# Side-chain replacements in a minibinder against the copper chaperone PCu(A)C

The binder covered a face of PCu(A)C, a copper chaperone from Reinekea, where methionine-rich strands were bordered by loops rich in proline, glycine and alanine. A few charged side chains punctuated this largely nonpolar surface.

Target sequence: MKKQIFAWGLLLLSAISTFAADNNITIHHAWARPSAPGAPSAGFMTVVNQGQQDDVLLSVEGDFAARLELHLSSMVEGVMKMEHQQEGIVIPAGETIMFKPGGYHLMFMGLAKNFELGETYVVELTFRDAGVMTLSLPVQQAPESSH

Starting binder, 89 residues: DIKEIFKGMSIEEFAKNLLKAIKENPDDPEVAALEQLQFLIYYMQDEKYTKKEKEEALEEVKKDPELKEIVDKFEKDPEFKKIFDSLPQ

Predicted complex (target, then binder):
Amino acid sequence: MKKQIFAWGLLLLSAISTFAADNNITIHHAWARPSAPGAPSAGFMTVVNQGQQDDVLLSVEGDFAARLELHLSSMVEGVMKMEHQQEGIVIPAGETIMFKPGGYHLMFMGLAKNFELGETYVVELTFRDAGVMTLSLPVQQAPESSH
Amino acid sequence: DIKEIFKGMSIEEFAKNLLKAIKENPDDPEVAALEQLQFLIYYMQDEKYTKKEKEEALEEVKKDPELKEIVDKFEKDPEFKKIFDSLPQ
Repeated sequence: MKKQIFAWGLLLLSAISTFAADNNITIHHAWARPSAPGAPSAGFMTVVNQGQQDDVLLSVEGDFAARLELHLSSMVEGVMKMEHQQEGIVIPAGETIMFKPGGYHLMFMGLAKNFELGETYVVELTFRDAGVMTLSLPVQQAPESSH
Repeated sequence: DIKEIFKGMSIEEFAKNLLKAIKENPDDPEVAALEQLQFLIYYMQDEKYTKKEKEEALEEVKKDPELKEIVDKFEKDPEFKKIFDSLPQ
């Protein structure tokens, strides 16, 4: 009687965990660049959507900067542009979107203090479907093989 | 030396070549320093920065002697001066 109830409980938890995977944004390899006093800085990460639907990273918030924005660096008509992604960044179902130097990044402007190696800063990322996720950004030099 | 290559460039040419370097060598400390300078130059077009804030940031970057030479060249560029002069005190 006890062992059968426990086995049914395990099966139900397994089924619940399978459905919870549909809200399935995970974030890996998060870090931030060190900055000079008064200068902007940036955050980077790998965003994985193992869910069945596209999601959208809508915004980034934190208390260490006057403005936090989602940015893309790209070449447009032979000129480098850094563009605020005001409508967010789509994270397609089953895909990985890398935020890397020279591409997508979290941009931090009007820092209360500069970012120094070994510090950690915390942001809240708001996804359309996954909701709010808290992310720790250790300040470090860029990883050698972050590809 | 990457910083030496960039000293002779206009702001536009600097931005173009730096993006390639950032993508290919993000872990190079010289590339990281030049990226920081690019962030400053790009955000000098943002009306929310005061001239005081821009001057303080540029002075900190100038503590690197090679970046100082690049910044001094860009400060004499008519395009940079126009952007800087258009912002509030």

All structures and binding effects described here were computed, so they are presumably sensible estimates, but none was measured.

In the starting complex, binder helix 2 lay against target M75, M80 and P101. Helix 3 placed F39, Y42 and Y43 over target P40, M82, M107 and M109, while helix 4 met target P37 and G38. Binder E35 and D46 formed salt bridges with target R33 and R67, respectively. Each mutant was made from, and compared with, the best design so far, called the baseline.

## E12R

Binder E12, in helix 2, had no lasting contact with the target. The arginine mutant scored far below the baseline and could not be placed reliably on the target. The charge reversal may have mattered, but no contact explained the loss.

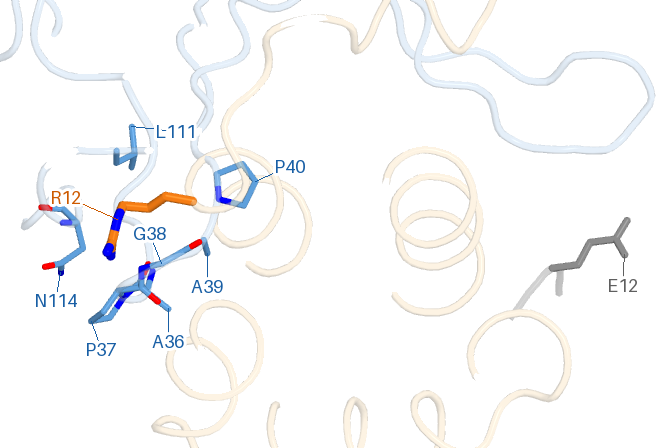
E12R laid onto the earlier pose, with the old side chain gray, the new one orange and target residues, including A36 to P40, blue. In every panel, a dashed line is a polar contact in that particular model; the description keeps to bonds found in a majority of the models.

## Q38Y

In helix 3, binder Q38 rested against target M80. Tyrosine made a poorer predicted binder, although it still touched M80 and formed a hydrogen bond to its backbone. Accommodating the rigid ring may have cost more than that bond returned.

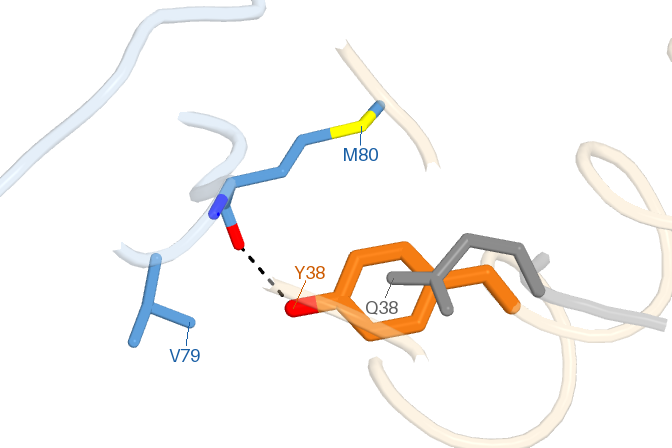
Q38Y with target V79 and M80.

## A32S

Binder A32, in helix 3, only grazed target R33. With serine, the design scored far below the baseline and had no dependable binding pose. Serine is more polar than alanine and less favorable in a helix, and either property could have contributed.

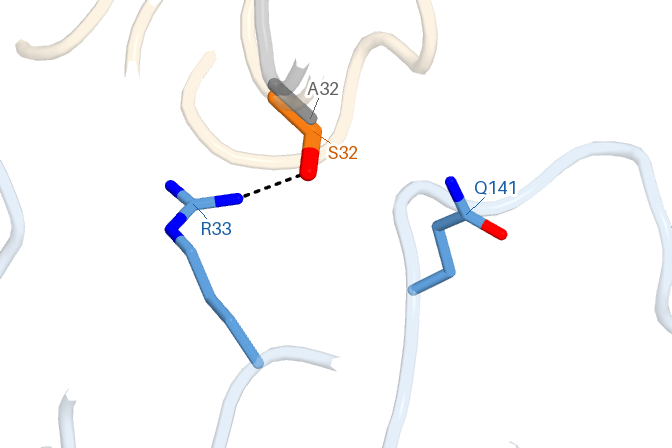
A32S with target R33 and Q141.

## E12Y

Tyrosine next replaced binder E12, the helix 2 glutamate without a steady target partner. This mutant scored below the baseline. The binder adopted a different pose, in which Y12 also lacked a partner. Both replacements here removed a negative charge, suggesting an indirect role for it.

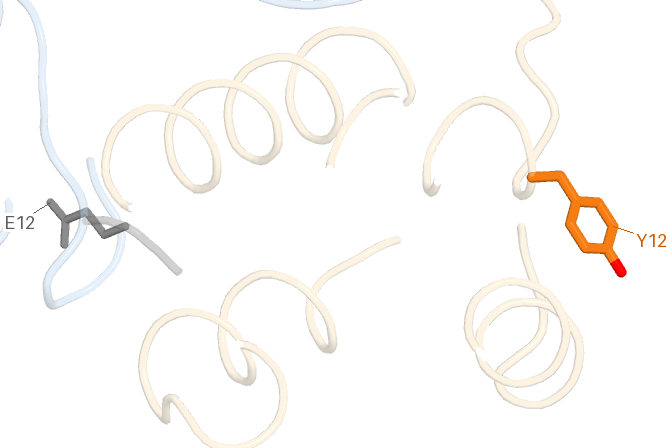
E12Y, with the old binder laid onto the new pose.

## A57Y

Binder A57, in helix 4, sat against target G38. The tyrosine mutant was a far poorer predicted binder, with no reliable placement. Alanine and glycine allow two backbones to approach closely, so there was probably too little room for a ring.

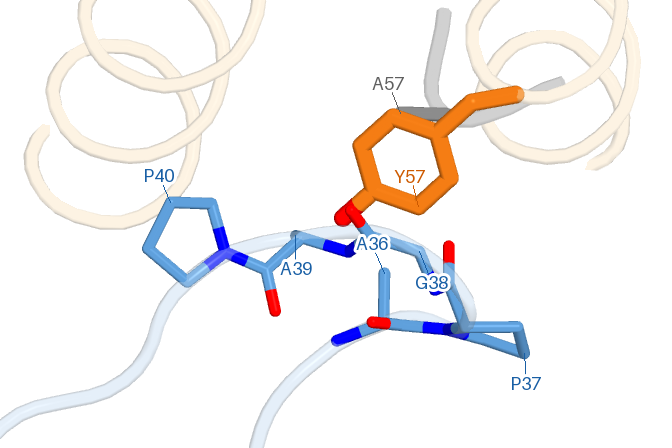
A57Y laid onto the earlier pose, with target A36 to P40.

## E60F

A turn farther along helix 4, binder E60 touched target P37. Phenylalanine scored far below the baseline and left the pose uncertain. Although aromatic rings often stack well on proline, this edge of the site may not have accommodated one.

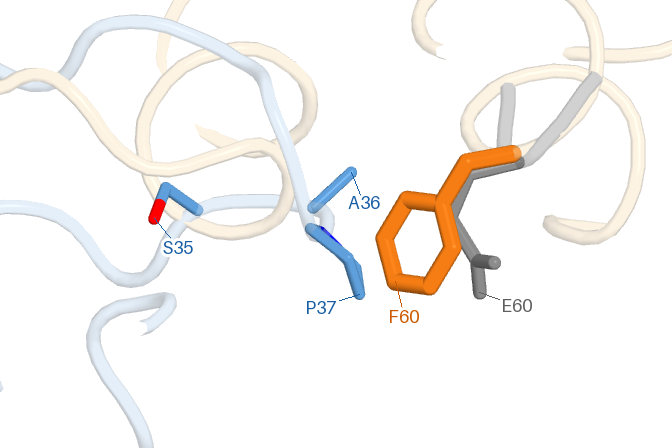
E60F laid onto the earlier pose, with target S35, A36 and P37.

## L19M

Binder L19, in helix 2, nestled among target S74, M75, M80 and G102. The methionine mutant scored above the starting design and became the baseline. M19 kept those neighbors and also reached target S73. Its longer, unbranched side chain probably followed the surface more closely while remaining nonpolar.

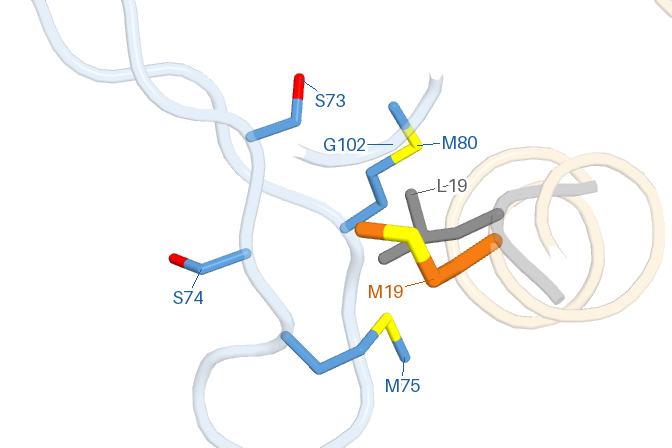
L19M with target S73, S74, M75, M80 and G102.

## I22V

In the new baseline, binder I22 of helix 2 contacted both target M80 and P101. Shortening it to valine gave a far poorer predicted binder.

V22 retained P101 but no longer reached M80. Binder A15 also lost its backbone hydrogen bond with target M80, and binder K16 left target V79. New contacts from binder K23, P26 and E35 did not compensate. One methylene group apparently helped to seat much of helix 2.

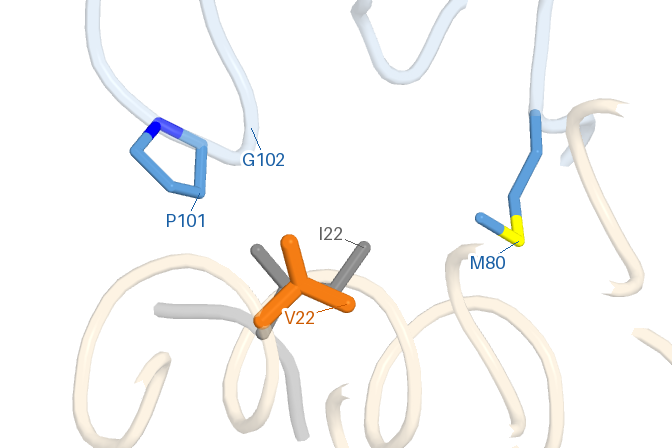
I22V with target M80, P101 and G102.

## K16R

Binder K16, in helix 2, leaned on target V79. Arginine scored about level with the baseline, and lysine was kept. R16 touched target G78 and V79 and hydrogen-bonded to the backbone of E77, while binder Y42 gained target M107. The new bond may merely have replaced one with water.

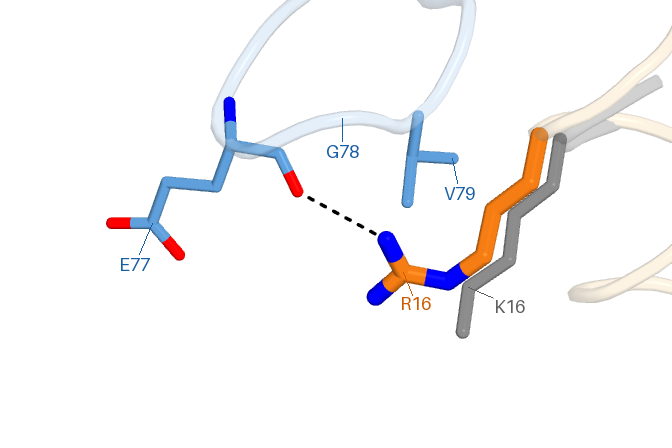
K16R with target E77, G78 and V79.

## A15K

The backbone of binder A15, in helix 2, was hydrogen-bonded to that of target M80. The lysine mutant scored below the baseline. K15 held no consistent contact, and losing the backbone bond probably outweighed the contacts gained by binder K23, Q36 and Q38.

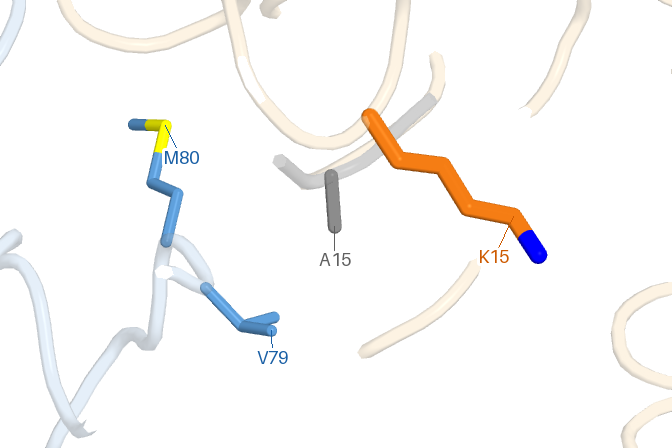
A15K with target V79 and M80.

## A15Q

Glutamine then replaced the same binder alanine, the backbone partner of target M80. The result was a better predicted binder, and A15Q was carried forward with L19M. Q15 preserved the backbone bond and added contact with target V79, while binder Y42 gained a hydrogen bond to target E69. The benefit plausibly came from extending the interface without disturbing the existing bond.

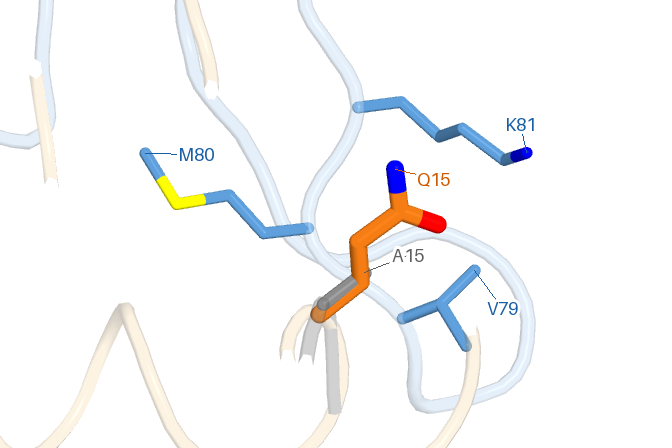
A15Q with target V79, M80 and K81.

## Y49F

Binder Y49, in the loop after helix 3, lay against target R67. Phenylalanine scored above the baseline and was retained. The ring now met target A66, M109 and G110, although binder E60 lost contact with target G38. Without a hydroxyl needing water or a polar partner, the ring could presumably settle onto this less polar patch.

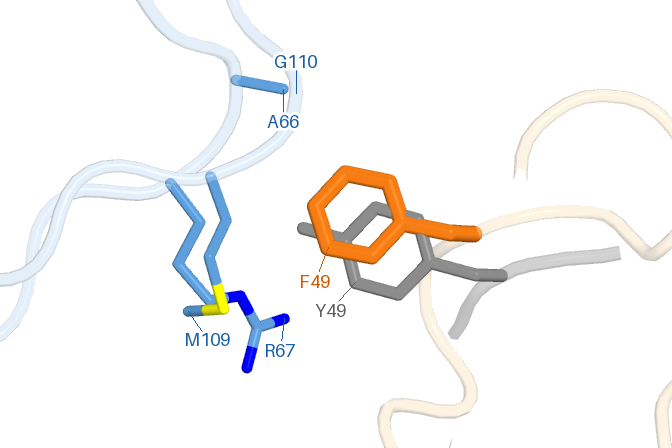
Y49F with target A66, R67, M109 and G110.

## Q15A

Binder Q15, which touched target V79 and shared a backbone bond with M80, was returned to alanine. This mutant scored below the baseline. The backbone bond survived, but the V79 contact disappeared, as did a hydrogen bond from binder Q38 to the target M80 backbone. The glutamine side chain therefore appeared to contribute in its own right.

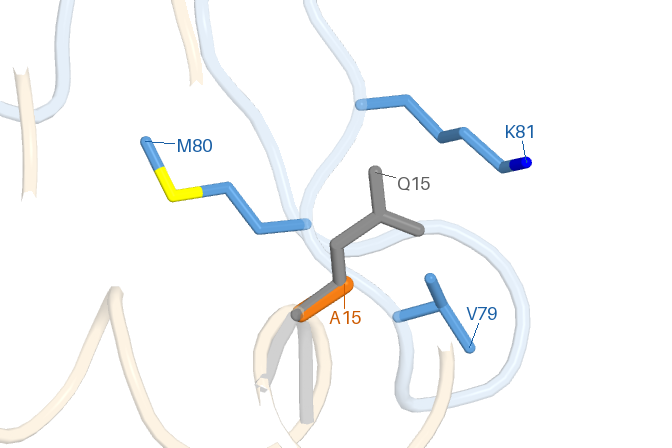
Q15A with target V79, M80 and K81.

## Q36K

In the baseline, binder Q36 of helix 3 lightly brushed target P34, S35, A36, A39 and P40. Lysine made a poorer predicted binder. It grazed only P34, and binder E60 shifted from target P37 to A36. A neutral amide may have suited this uncharged loop better than a positive charge, particularly with target R33 nearby.

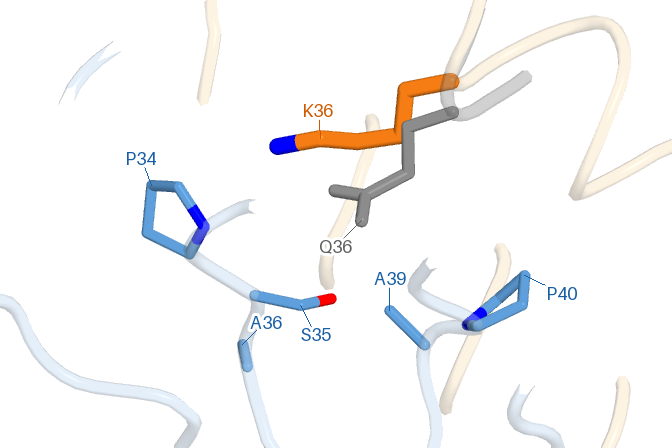
Q36K with target P34, S35, A36, A39 and P40.

## E56K

Binder E56, in helix 4, made no persistent target contact. The lysine mutant scored on a par with the baseline and was not adopted. K56 likewise found no partner, so its charge probably had little influence on the interface.

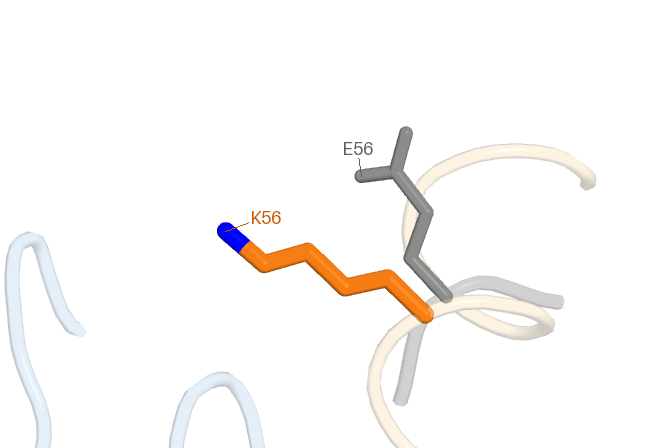
E56K, with no target residue close enough to be drawn.

## D46A

Binder D46, in the loop after helix 3, formed a salt bridge with target R67 but also lay near the negative charge of target E69. Alanine left predicted binding essentially unchanged, and aspartate stayed. A46 had no steady contacts, while the backbone of binder P26 gained a hydrogen bond to target R33. Removing an attraction and a repulsion together may have had little net effect.

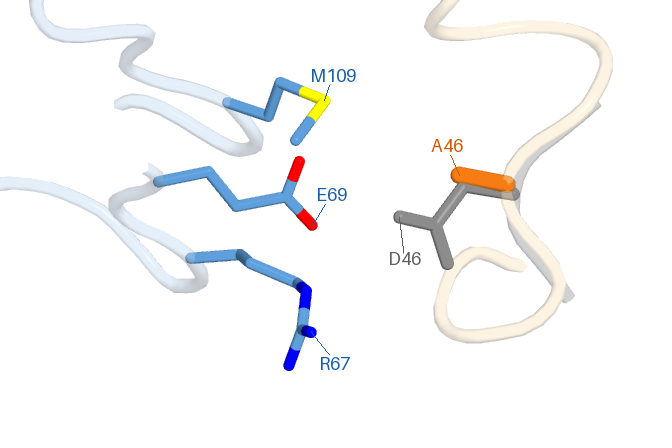
D46A with target R67, E69 and M109.

## Q15N

Asparagine shortened binder Q15, the partner of target V79 and M80, while preserving its amide. The mutant was a poorer predicted binder. N15 only skimmed those residues, without the backbone bond. Binder K16 also lost target V79, and binder Q38 lost its bond to target M80. Glutamine's length seemed to matter, since the amide alone did not suffice.

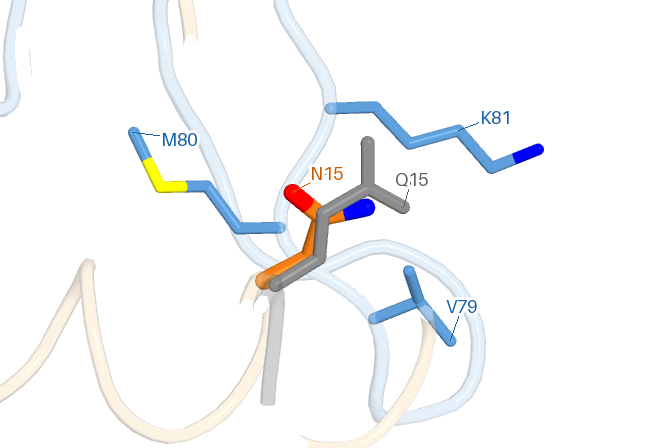
Q15N with target V79, M80 and K81.

## A32Y

Binder A32, in helix 3, by now rested against target R33. Tyrosine scored about the same as the baseline, so alanine remained. The ring spread across target W31, R33, Q141 and A142, and the contacts did not explain why this brought no gain. The position evidently had room, which suggested that serine's earlier effect, on a different baseline, was not due to crowding.

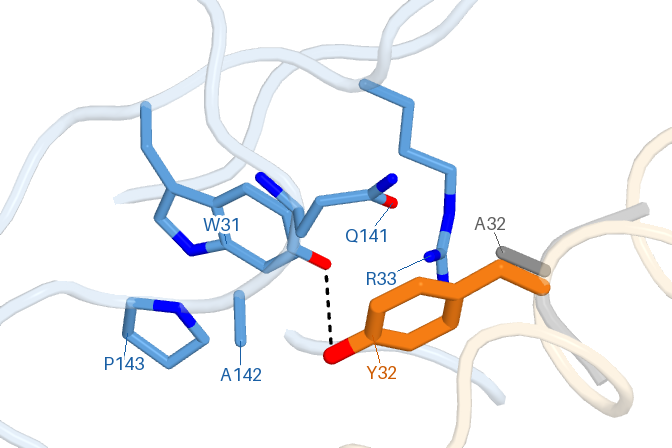
A32Y with target W31, R33, Q141, A142 and P143.

## A15Q/L19M/Y49F

The best design combined A15Q/L19M/Y49F. It scored far above the starting binder, and its interface was predicted with confidence.

Final sequence: DIKEIFKGMSIEEFQKNLMKAIKENPDDPEVAALEQLQFLIYYMQDEKFTKKEKEEALEEVKKDPELKEIVDKFEKDPEFKKIFDSLPQ

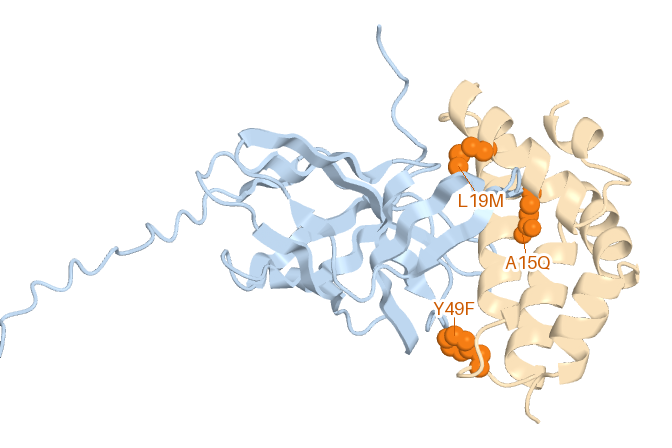
The whole final complex, with the target pale blue, the binder pale orange and the side chains of A15Q/L19M/Y49F as orange spheres.

The predictions favored a close fit of binder helix 2 around target V79 and M80. This called for glutamine at position 15 with its backbone bond intact, flexible methionine at 19 and the full reach of isoleucine at 22. Binder Q38 supported the same region and was preferred to tyrosine.

Across target P40, M82, M107 and M109, the modelled interface rested on binder aromatics F39, Y42, Y43 and F49. Only position 49 was varied, and it favored a ring without a hydroxyl, whereas Y42 formed hydrogen bonds with target E69 and H71. Binder E35 and D46 paired with target arginines, although the D46 salt bridge appeared dispensable.

Beside the target loop from P34 to P40, the predictions favored keeping binder Q36, A57 and E60, avoiding lysine at the first and bulky rings at the other two. They also disfavored arginine or tyrosine at binder position 12, lysine or asparagine at 15, and serine at 32. Extra contacts alone did not ensure better predicted binding, and the gains came from modest changes in length or polarity that appeared to refine an existing fit.